# Substitutions in a minibinder against HypA

A leucine on a loop of the bacterial hydrogenase maturation factor HypA marked the target site, lying among hydrophobic side chains of an 84-residue minibinder.

Target sequence: MHELPVTESILTIALRYAEREHATSISDLYLVIGDLSSIVDESVQFYWDIISRDTIAEGATLHFERTPMQMVCFDCGKTYRPEPGTLSCPGCGSTIVQVAGGEDFRLEAITVEKDENTEKANEAAPSVDGVIEET

Starting binder: QKKKKYLPLKGKRLASYKMSPKRQFERFVEYLDKNGFLEKSKEEDVIKVIENERKIMEKRAKEEGEKEEDEIVIEENGIVIEIN

The predicted pose of the binder on its target:
């Protein structure tokens, strides 16, 4: 059940940033998922639909951006994205290569919605926190 | 009237899913299979690349205490603040 704690962390972080912006809702979340990640995007979606209820993120669209496997060659230092048919380094033909990317899972960005009247900032009246906090 | 604003989160993942070295190797071989690398590439090259990756992951597993479970790492600005 590894997707649940990850999804909870994503929600917590998204809500924090939305609150700093005085948003009334979160409409989109942009997630990066590497092709080599074991995280299953359908599972993340399933938990998101449950845990986001009754928050300003309810009903937000999750966008999963896939990143391909990336390799690095130890003989010439080239980083590349292999295509089927050639797994060796395209620069020198070496097979002394290693996985160098495509294993990530992270939250990249969100889109929030704000009313033009959120200046009422009943929510943001205590925004002095930033100034007070530094000392 | 509602107004949308795009907020990049600084590109530093705040939560990441870290696979064990054994799982990383298994995912790598599975990826090669599913994407046609095992079928369409030179068998000799495939064997060498897989064997090299296996050795790297075995070394990492010993260095990490041979953990076989994946971890969730919480980071902020590149600093680990929680591991689950």
């Amino acid at each position: 059940m590894h997707e649940l704690p990850v999804t909870e962390s994503i929600l917590t972080i998204a809500l924090r940033y939305a609150e700093r912006e005085h948003a009334t809702s979160i409409s989109d979340l942009y997630l990066v998922i590497g092709d080599l990640s074991s995280i299953v995007d359908e599972s993340v979606q399933f938990y998101w639909d449950i845990i986001s209820r009754d928050t300003i993120a309810e009903g937000a669209t999750l966008h999963f951006e896939r990143t391909p496997m990336q390799m690095v060659c130890f003989d010439c230092g080239k980083t590349y994205r292999p295509e089927p048919g050639t797994l060796s380094c395209p620069g020198c033909g070496s097979t002394i290569v290693q996985v160098a990317g495509g294993e990530d899972f992270r939250l990249e960005a969100i889109t929030v919605e704000k009313d033009e009247n959120t200046e009422k900032a009943n929510e943001a009246a205590p925004s002095v926190d930033g100034v007070i906090e530094e000392t | 009237q509602k107004k949308k604003k795009y907020l990049p989160l600084k590109g530093k993942r705040l939560a990441s899913y870290k696979m064990s070295p054994k799982r990383q190797f298994e995912r790598f071989v599975e990826y090669l299979d599913k994407n046609g690398f095992l079928e369409k590439s030179k068998e000799e090259d495939v064997i060498k690349v897989i064997e090299n990756e296996r050795k790297i992951m075995e070394k990492r597993a010993k260095e990490e205490g041979e953990k076989e479970e994946d971890e969730i790492v919480i980071e902020e600005n590149g600093i680990v603040i929680e591991i689950n």

All structures and outcomes were computed rather than measured, and may be mistaken. Each variant was made from, and compared with, the running best, initially the starting binder.

## Variant 1

Two binder loop substitutions came together: methionine 19 to threonine and serine 41 to leucine. Met19 had touched target Ser37 and Ser38, while Ser41 had hydrogen-bonded to the backbone of target Gly85. The modelled interface deteriorated, and both were discarded. Thr19 only grazed Ser38, and Leu41 met target Gly85 and Thr86 without the hydrogen bond. Either loss could have been responsible.

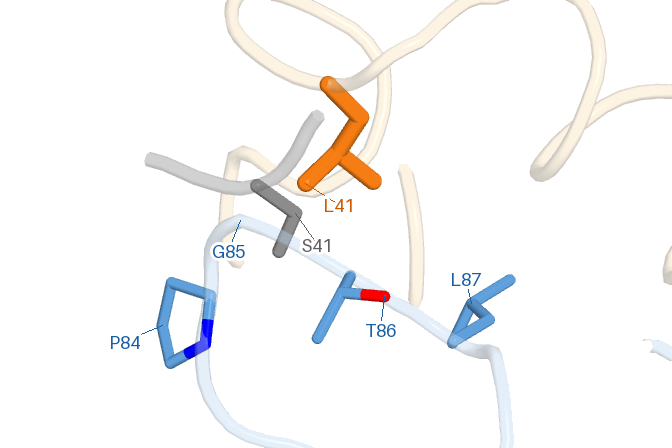
Serine 41 (gray) to leucine (orange), with target Pro84, Gly85, Thr86 and Leu87 in blue. Only one of the repeated predictions is pictured each time, with dashes for its possible hydrogen bonds; only those that persist from model to model count as bonds in the text.

## Variant 2

Serine 41 to asparagine altered the same partner of target Gly85. It was predicted to be tolerated, leaving the running best unchanged. Asn41 hydrogen-bonded to the target backbone at Pro84 and Leu87, which probably compensated for the lost bond.

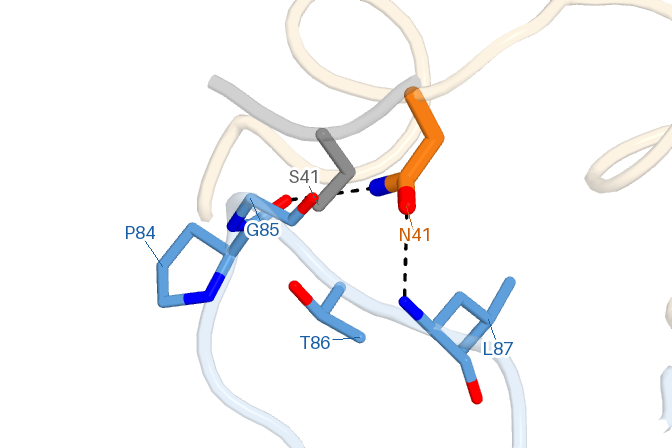
Serine 41 to asparagine, beside target Pro84, Gly85, Thr86 and Leu87.

## Variant 3

In the binder's second helix, glutamate 53 to methionine replaced a residue resting against target Val99. Expected binding stayed about the same, and the variant was set aside. Met53 reached target Gln98 as well as Val99, apparently to little benefit.

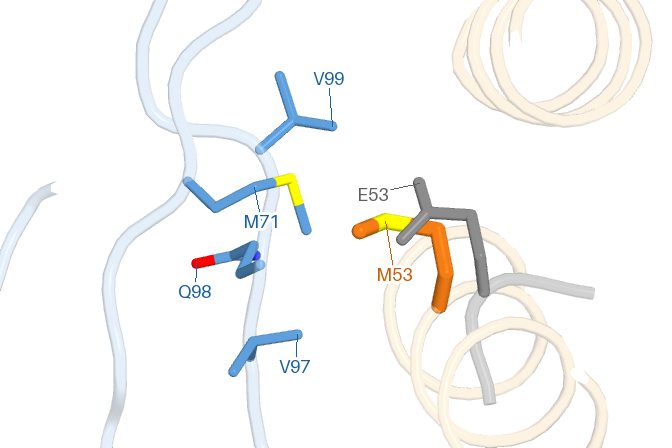
Glutamate 53 to methionine, near target Met71, Val97, Gln98 and Val99.

## Variant 4

Phenylalanine 37 to leucine changed a binder loop residue lying against target Pro82, Glu83, Pro84 and Leu87. The modelled interface held steady, and phenylalanine stayed. Leu37 kept the same partners, suggesting that a smaller hydrophobic group could stand in for the ring.

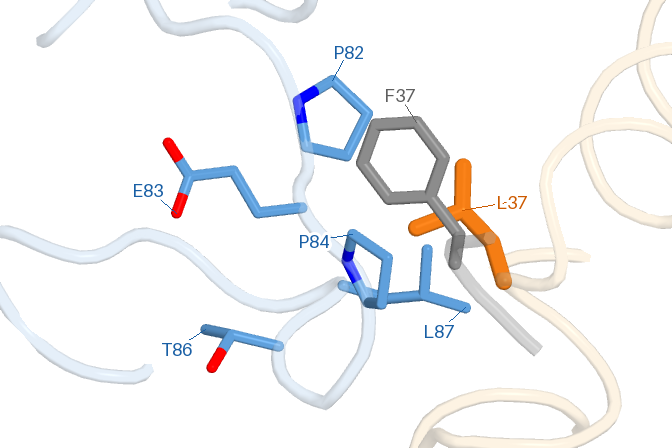
Phenylalanine 37 to leucine, with target Pro82, Glu83, Pro84 and Leu87.

## Variant 5

In the binder's first strand, proline 8 to isoleucine replaced a residue that only brushed target Glu108 and Ala109. This was predicted to be advantageous and became the running best. Ile8 contacted target Tyr17, Glu21, Ile110 and Val112, forming a backbone hydrogen bond with Ile110. The pose shifted, with binder Lys4 and Tyr6 now pairing with target Lys114 and Val112. Proline lacks an amide hydrogen, so isoleucine plausibly allowed better strand pairing while adding hydrophobic surface.

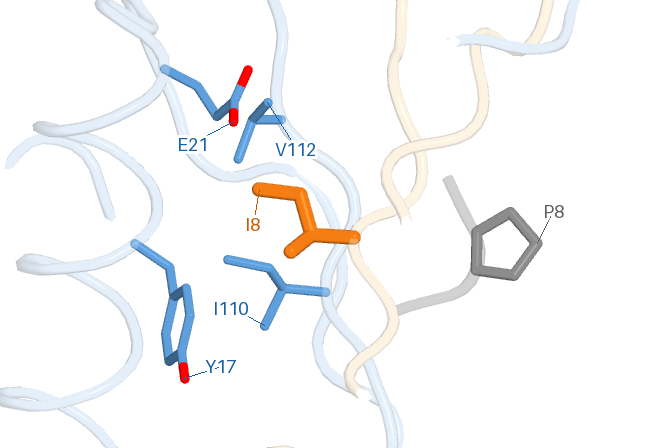
Proline 8 to isoleucine, with the old binder overlaid on the new pose, near target Tyr17, Glu21, Ile110 and Val112.

## Variant 6

Isoleucine 56 to phenylalanine enlarged a side chain of the binder's second helix that touched target Gln98. The substitution was predicted to be tolerated and was not adopted. The ring additionally reached target Phe74, a contact that seemed to add little.

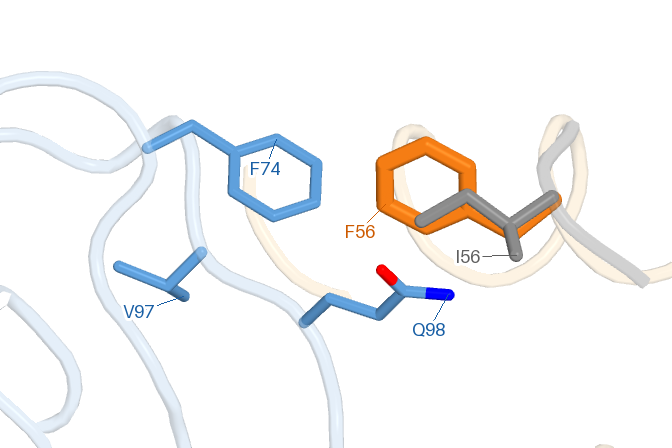
Isoleucine 56 to phenylalanine, beside target Phe74, Val97 and Gln98.

## Variant 7

Alanine 15 to valine was combined with isoleucine 56 to phenylalanine. Ala15, in the binder's second strand, had touched target Ile13 and paired with the backbone of target Leu107; Ile56 had touched target Gln98. The modelled interface improved, and both were carried forward. Val15 kept the pairing and nestled against target Ser9, Ile10 and Leu107, while Phe56 again reached target Phe74. Since Phe56 alone had made little difference, the valine, a good strand former, probably supplied the gain.

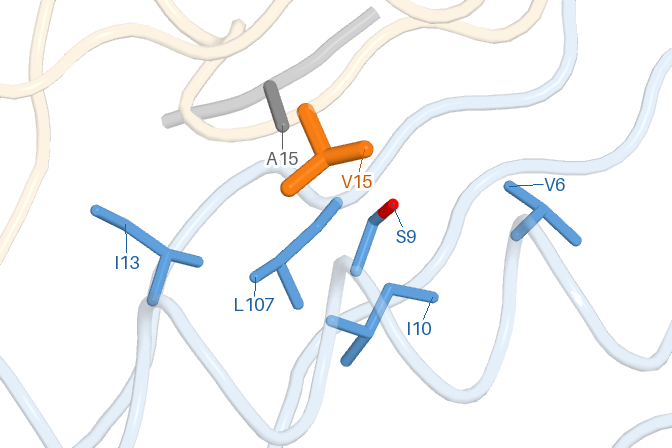
Alanine 15 to valine, among target Val6, Ser9, Ile10, Ile13 and Leu107.

## Variant 8

Valine 15 to glycine removed the binder side chain facing target Ser9, Ile10 and Leu107. The variant was expected to be a weaker binder and was dropped. Gly15 retained only the backbone bond to Leu107. Lost packing, perhaps with added flexibility, was the likely cause.

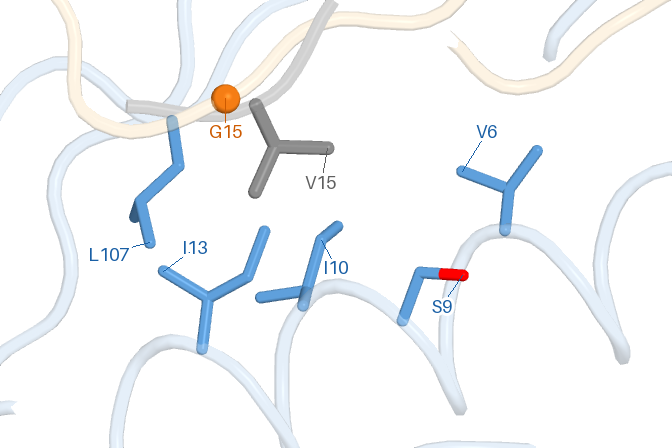
Valine 15 to glycine, among target Val6, Ser9, Ile10, Ile13 and Leu107.

## Variant 9

Glutamate 76 to glutamine neutralized a binder loop residue that formed a salt bridge with target Arg16 and bonded through its backbone to target Tyr17 and Arg20. Predicted binding was essentially unchanged, and glutamate remained. Gln76 kept the backbone bonds without the salt bridge, suggesting that the charge pair mattered little.

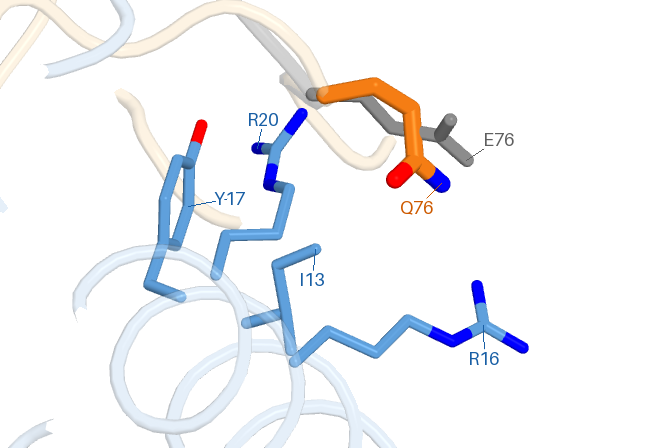
Glutamate 76 to glutamine, near target Ile13, Arg16, Tyr17 and Arg20.

## Variant 10

In the binder's first helix, phenylalanine 28 to glycine replaced a ring lying against target Met71 and Val99. It was predicted to be severely damaging and was rejected. Gly28 merely skimmed target Leu36, and binder Leu32 and Ser41 lost interactions with target Leu87 and Gly85, respectively. The ring probably anchored this region, although glycine may also have destabilized the helix.

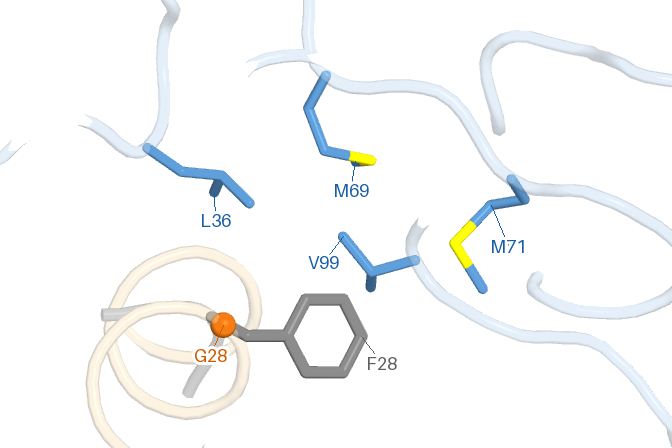
Phenylalanine 28 to glycine, with target Leu36, Met69, Met71 and Val99.

## Variant 11

Arginine 60 to glutamine altered a residue of the binder's second helix in marginal contact with target Gln98. The modelled interface neither improved nor deteriorated, so the running best stood. Gln60 had no persistent target contact, consistent with a peripheral position.

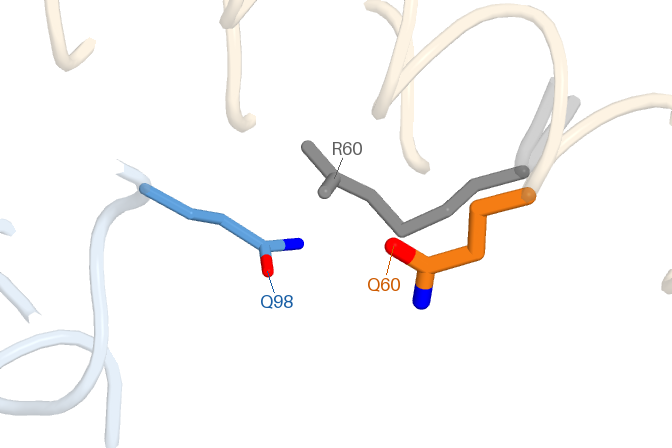
Arginine 60 to glutamine, with target Gln98.

## Variant 12

Leucine 14 to valine and tyrosine 17 to histidine both fell in the binder's second strand. Leu14 had touched target Tyr17 and the stretch from Leu107 to Ile110; the binder's own Tyr17 had touched target Val6, Ile39 and Phe105. A weaker binder was expected, and neither was kept. Val14 made only glancing contacts and lost the backbone bond to Leu107, while His17 no longer reached Val6. Either smaller side chain may have left hydrophobic surface uncovered.

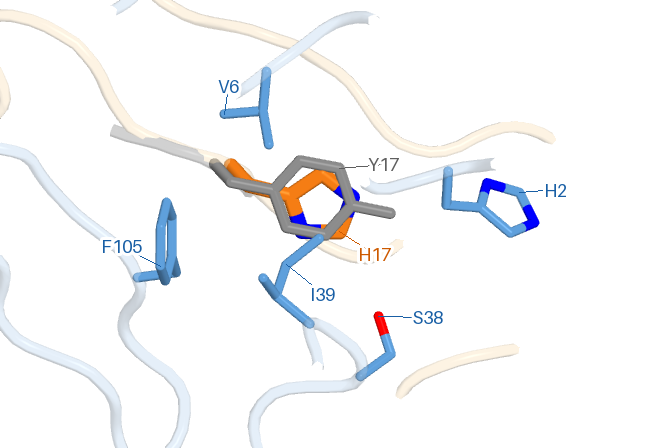
Binder tyrosine 17 to histidine, near target His2, Val6, Ser38, Ile39 and Phe105.

## Variant 13

Tyrosine 31 to phenylalanine accompanied glutamate 76 to tryptophan. Tyr31, in the binder's first helix, had contacted target Asp35, Leu36 and Met69; Glu76 had engaged target Arg16, Tyr17 and Arg20. Together they were predicted to be damaging and were discarded. Phe31 kept its partners, whereas Trp76 lay against target Ile13 and Arg16, losing the salt bridge and the bond to Arg20. Glutamine had been tolerated there, making bulk a likelier problem than lost charge, but removal of the Tyr31 hydroxyl could also have contributed.

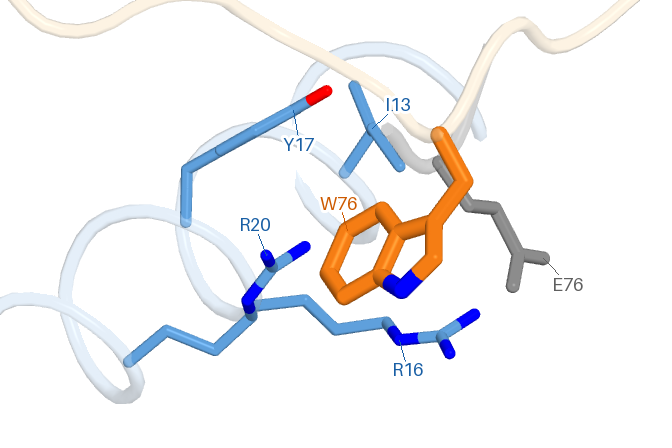
Glutamate 76 to tryptophan, near target Ile13, Arg16, Tyr17 and Arg20.

## Variant 14

Arginine 13 to phenylalanine changed a binder loop residue that formed a salt bridge with target Asp104 and lay against target Arg106. The variant was expected to be a stronger binder and became the running best. Phe13 still rested on Arg106. Relief of repulsion between the arginines probably outweighed the lost salt bridge.

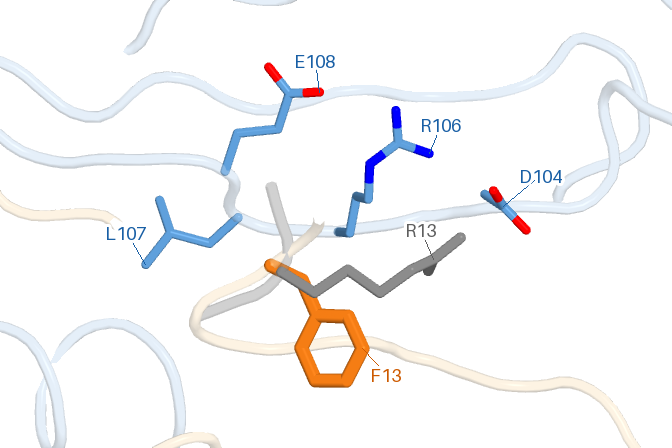
Arginine 13 to phenylalanine, beside target Asp104, Arg106, Leu107 and Glu108.

## Variant 15

Methionine 19 to leucine altered the binder loop where it touched target Ser38. The modelled interface deteriorated, and methionine was retained. Leu19 still touched Ser38, and nearby a hydrogen bond to the backbone of target Leu36 passed from binder Arg27 to Gln24. These contacts did not clearly explain the result.

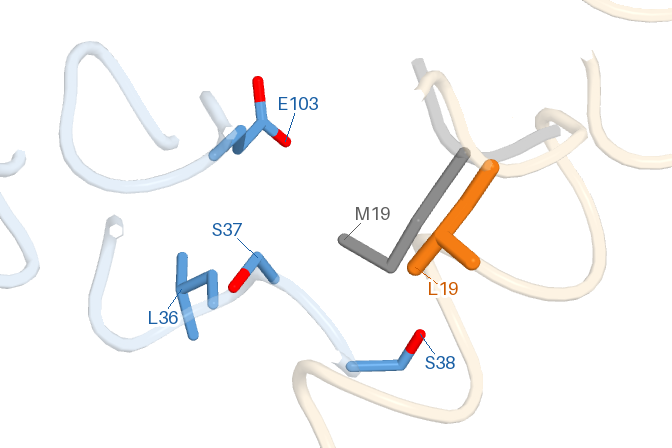
Methionine 19 to leucine, near target Leu36, Ser37, Ser38 and Glu103.

## Variant 16

Valine 15 to alanine restored the starting residue where the binder now contacted target Ser9, Ile10, Ile13 and Leu107. The reversion was predicted to be damaging, so valine stayed. Like glycine, Ala15 held only the backbone bond to Leu107, supporting the inference that valine's packing mattered.

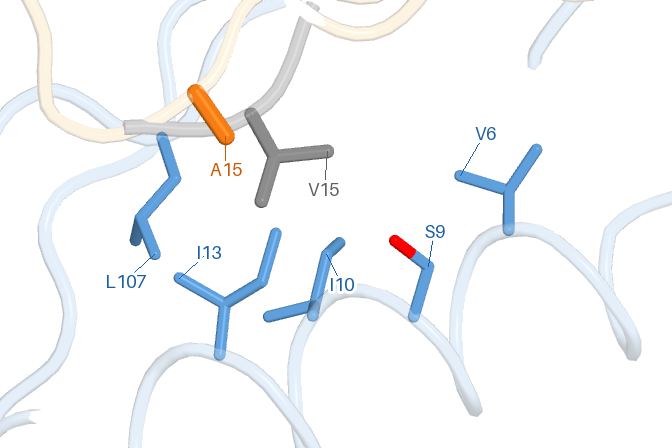
Valine 15 to alanine, among target Val6, Ser9, Ile10, Ile13 and Leu107.

## The overall best and what the predictions favored

The best design combined proline 8 to isoleucine, arginine 13 to phenylalanine, alanine 15 to valine and isoleucine 56 to phenylalanine. Its interface was modelled with confidence, and it was expected to be a far stronger binder than the start.

Final binder: QKKKKYLILKGKFLVSYKMSPKRQFERFVEYLDKNGFLEKSKEEDVIKVIENERKFMEKRAKEEGEKEEDEIVIEENGIVIEIN

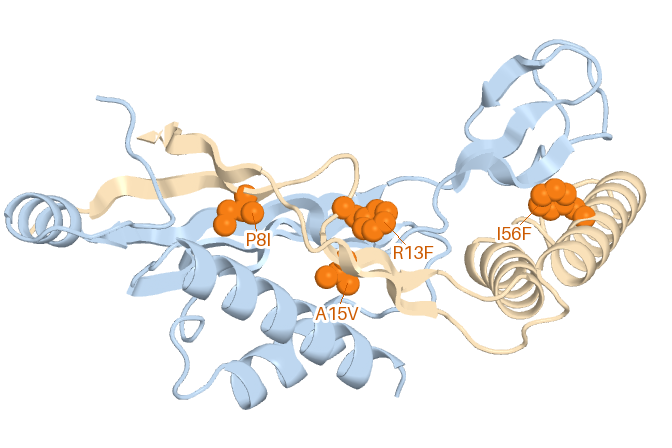
The final complex, with the target pale blue, the binder pale orange and side chains differing from the start as orange spheres.

The predictions favored binder strands that paired with the target backbone while covering adjacent hydrophobic surface: branched aliphatic residues at positions 8 and 15, and probably the larger Leu14 and Tyr17, which were tested only together. They also favored a large hydrophobic group at position 28, against target Met71 and Val99, and an uncharged aromatic residue at position 13, beside target Arg106. Binder positions 37, 41, 53, 56, 60 and 76 each accepted a single substitution with little effect.

The predictions argued against proline at position 8, arginine at 13, glycine or alanine at 15, leucine in place of Met19 and, above all, glycine at 28.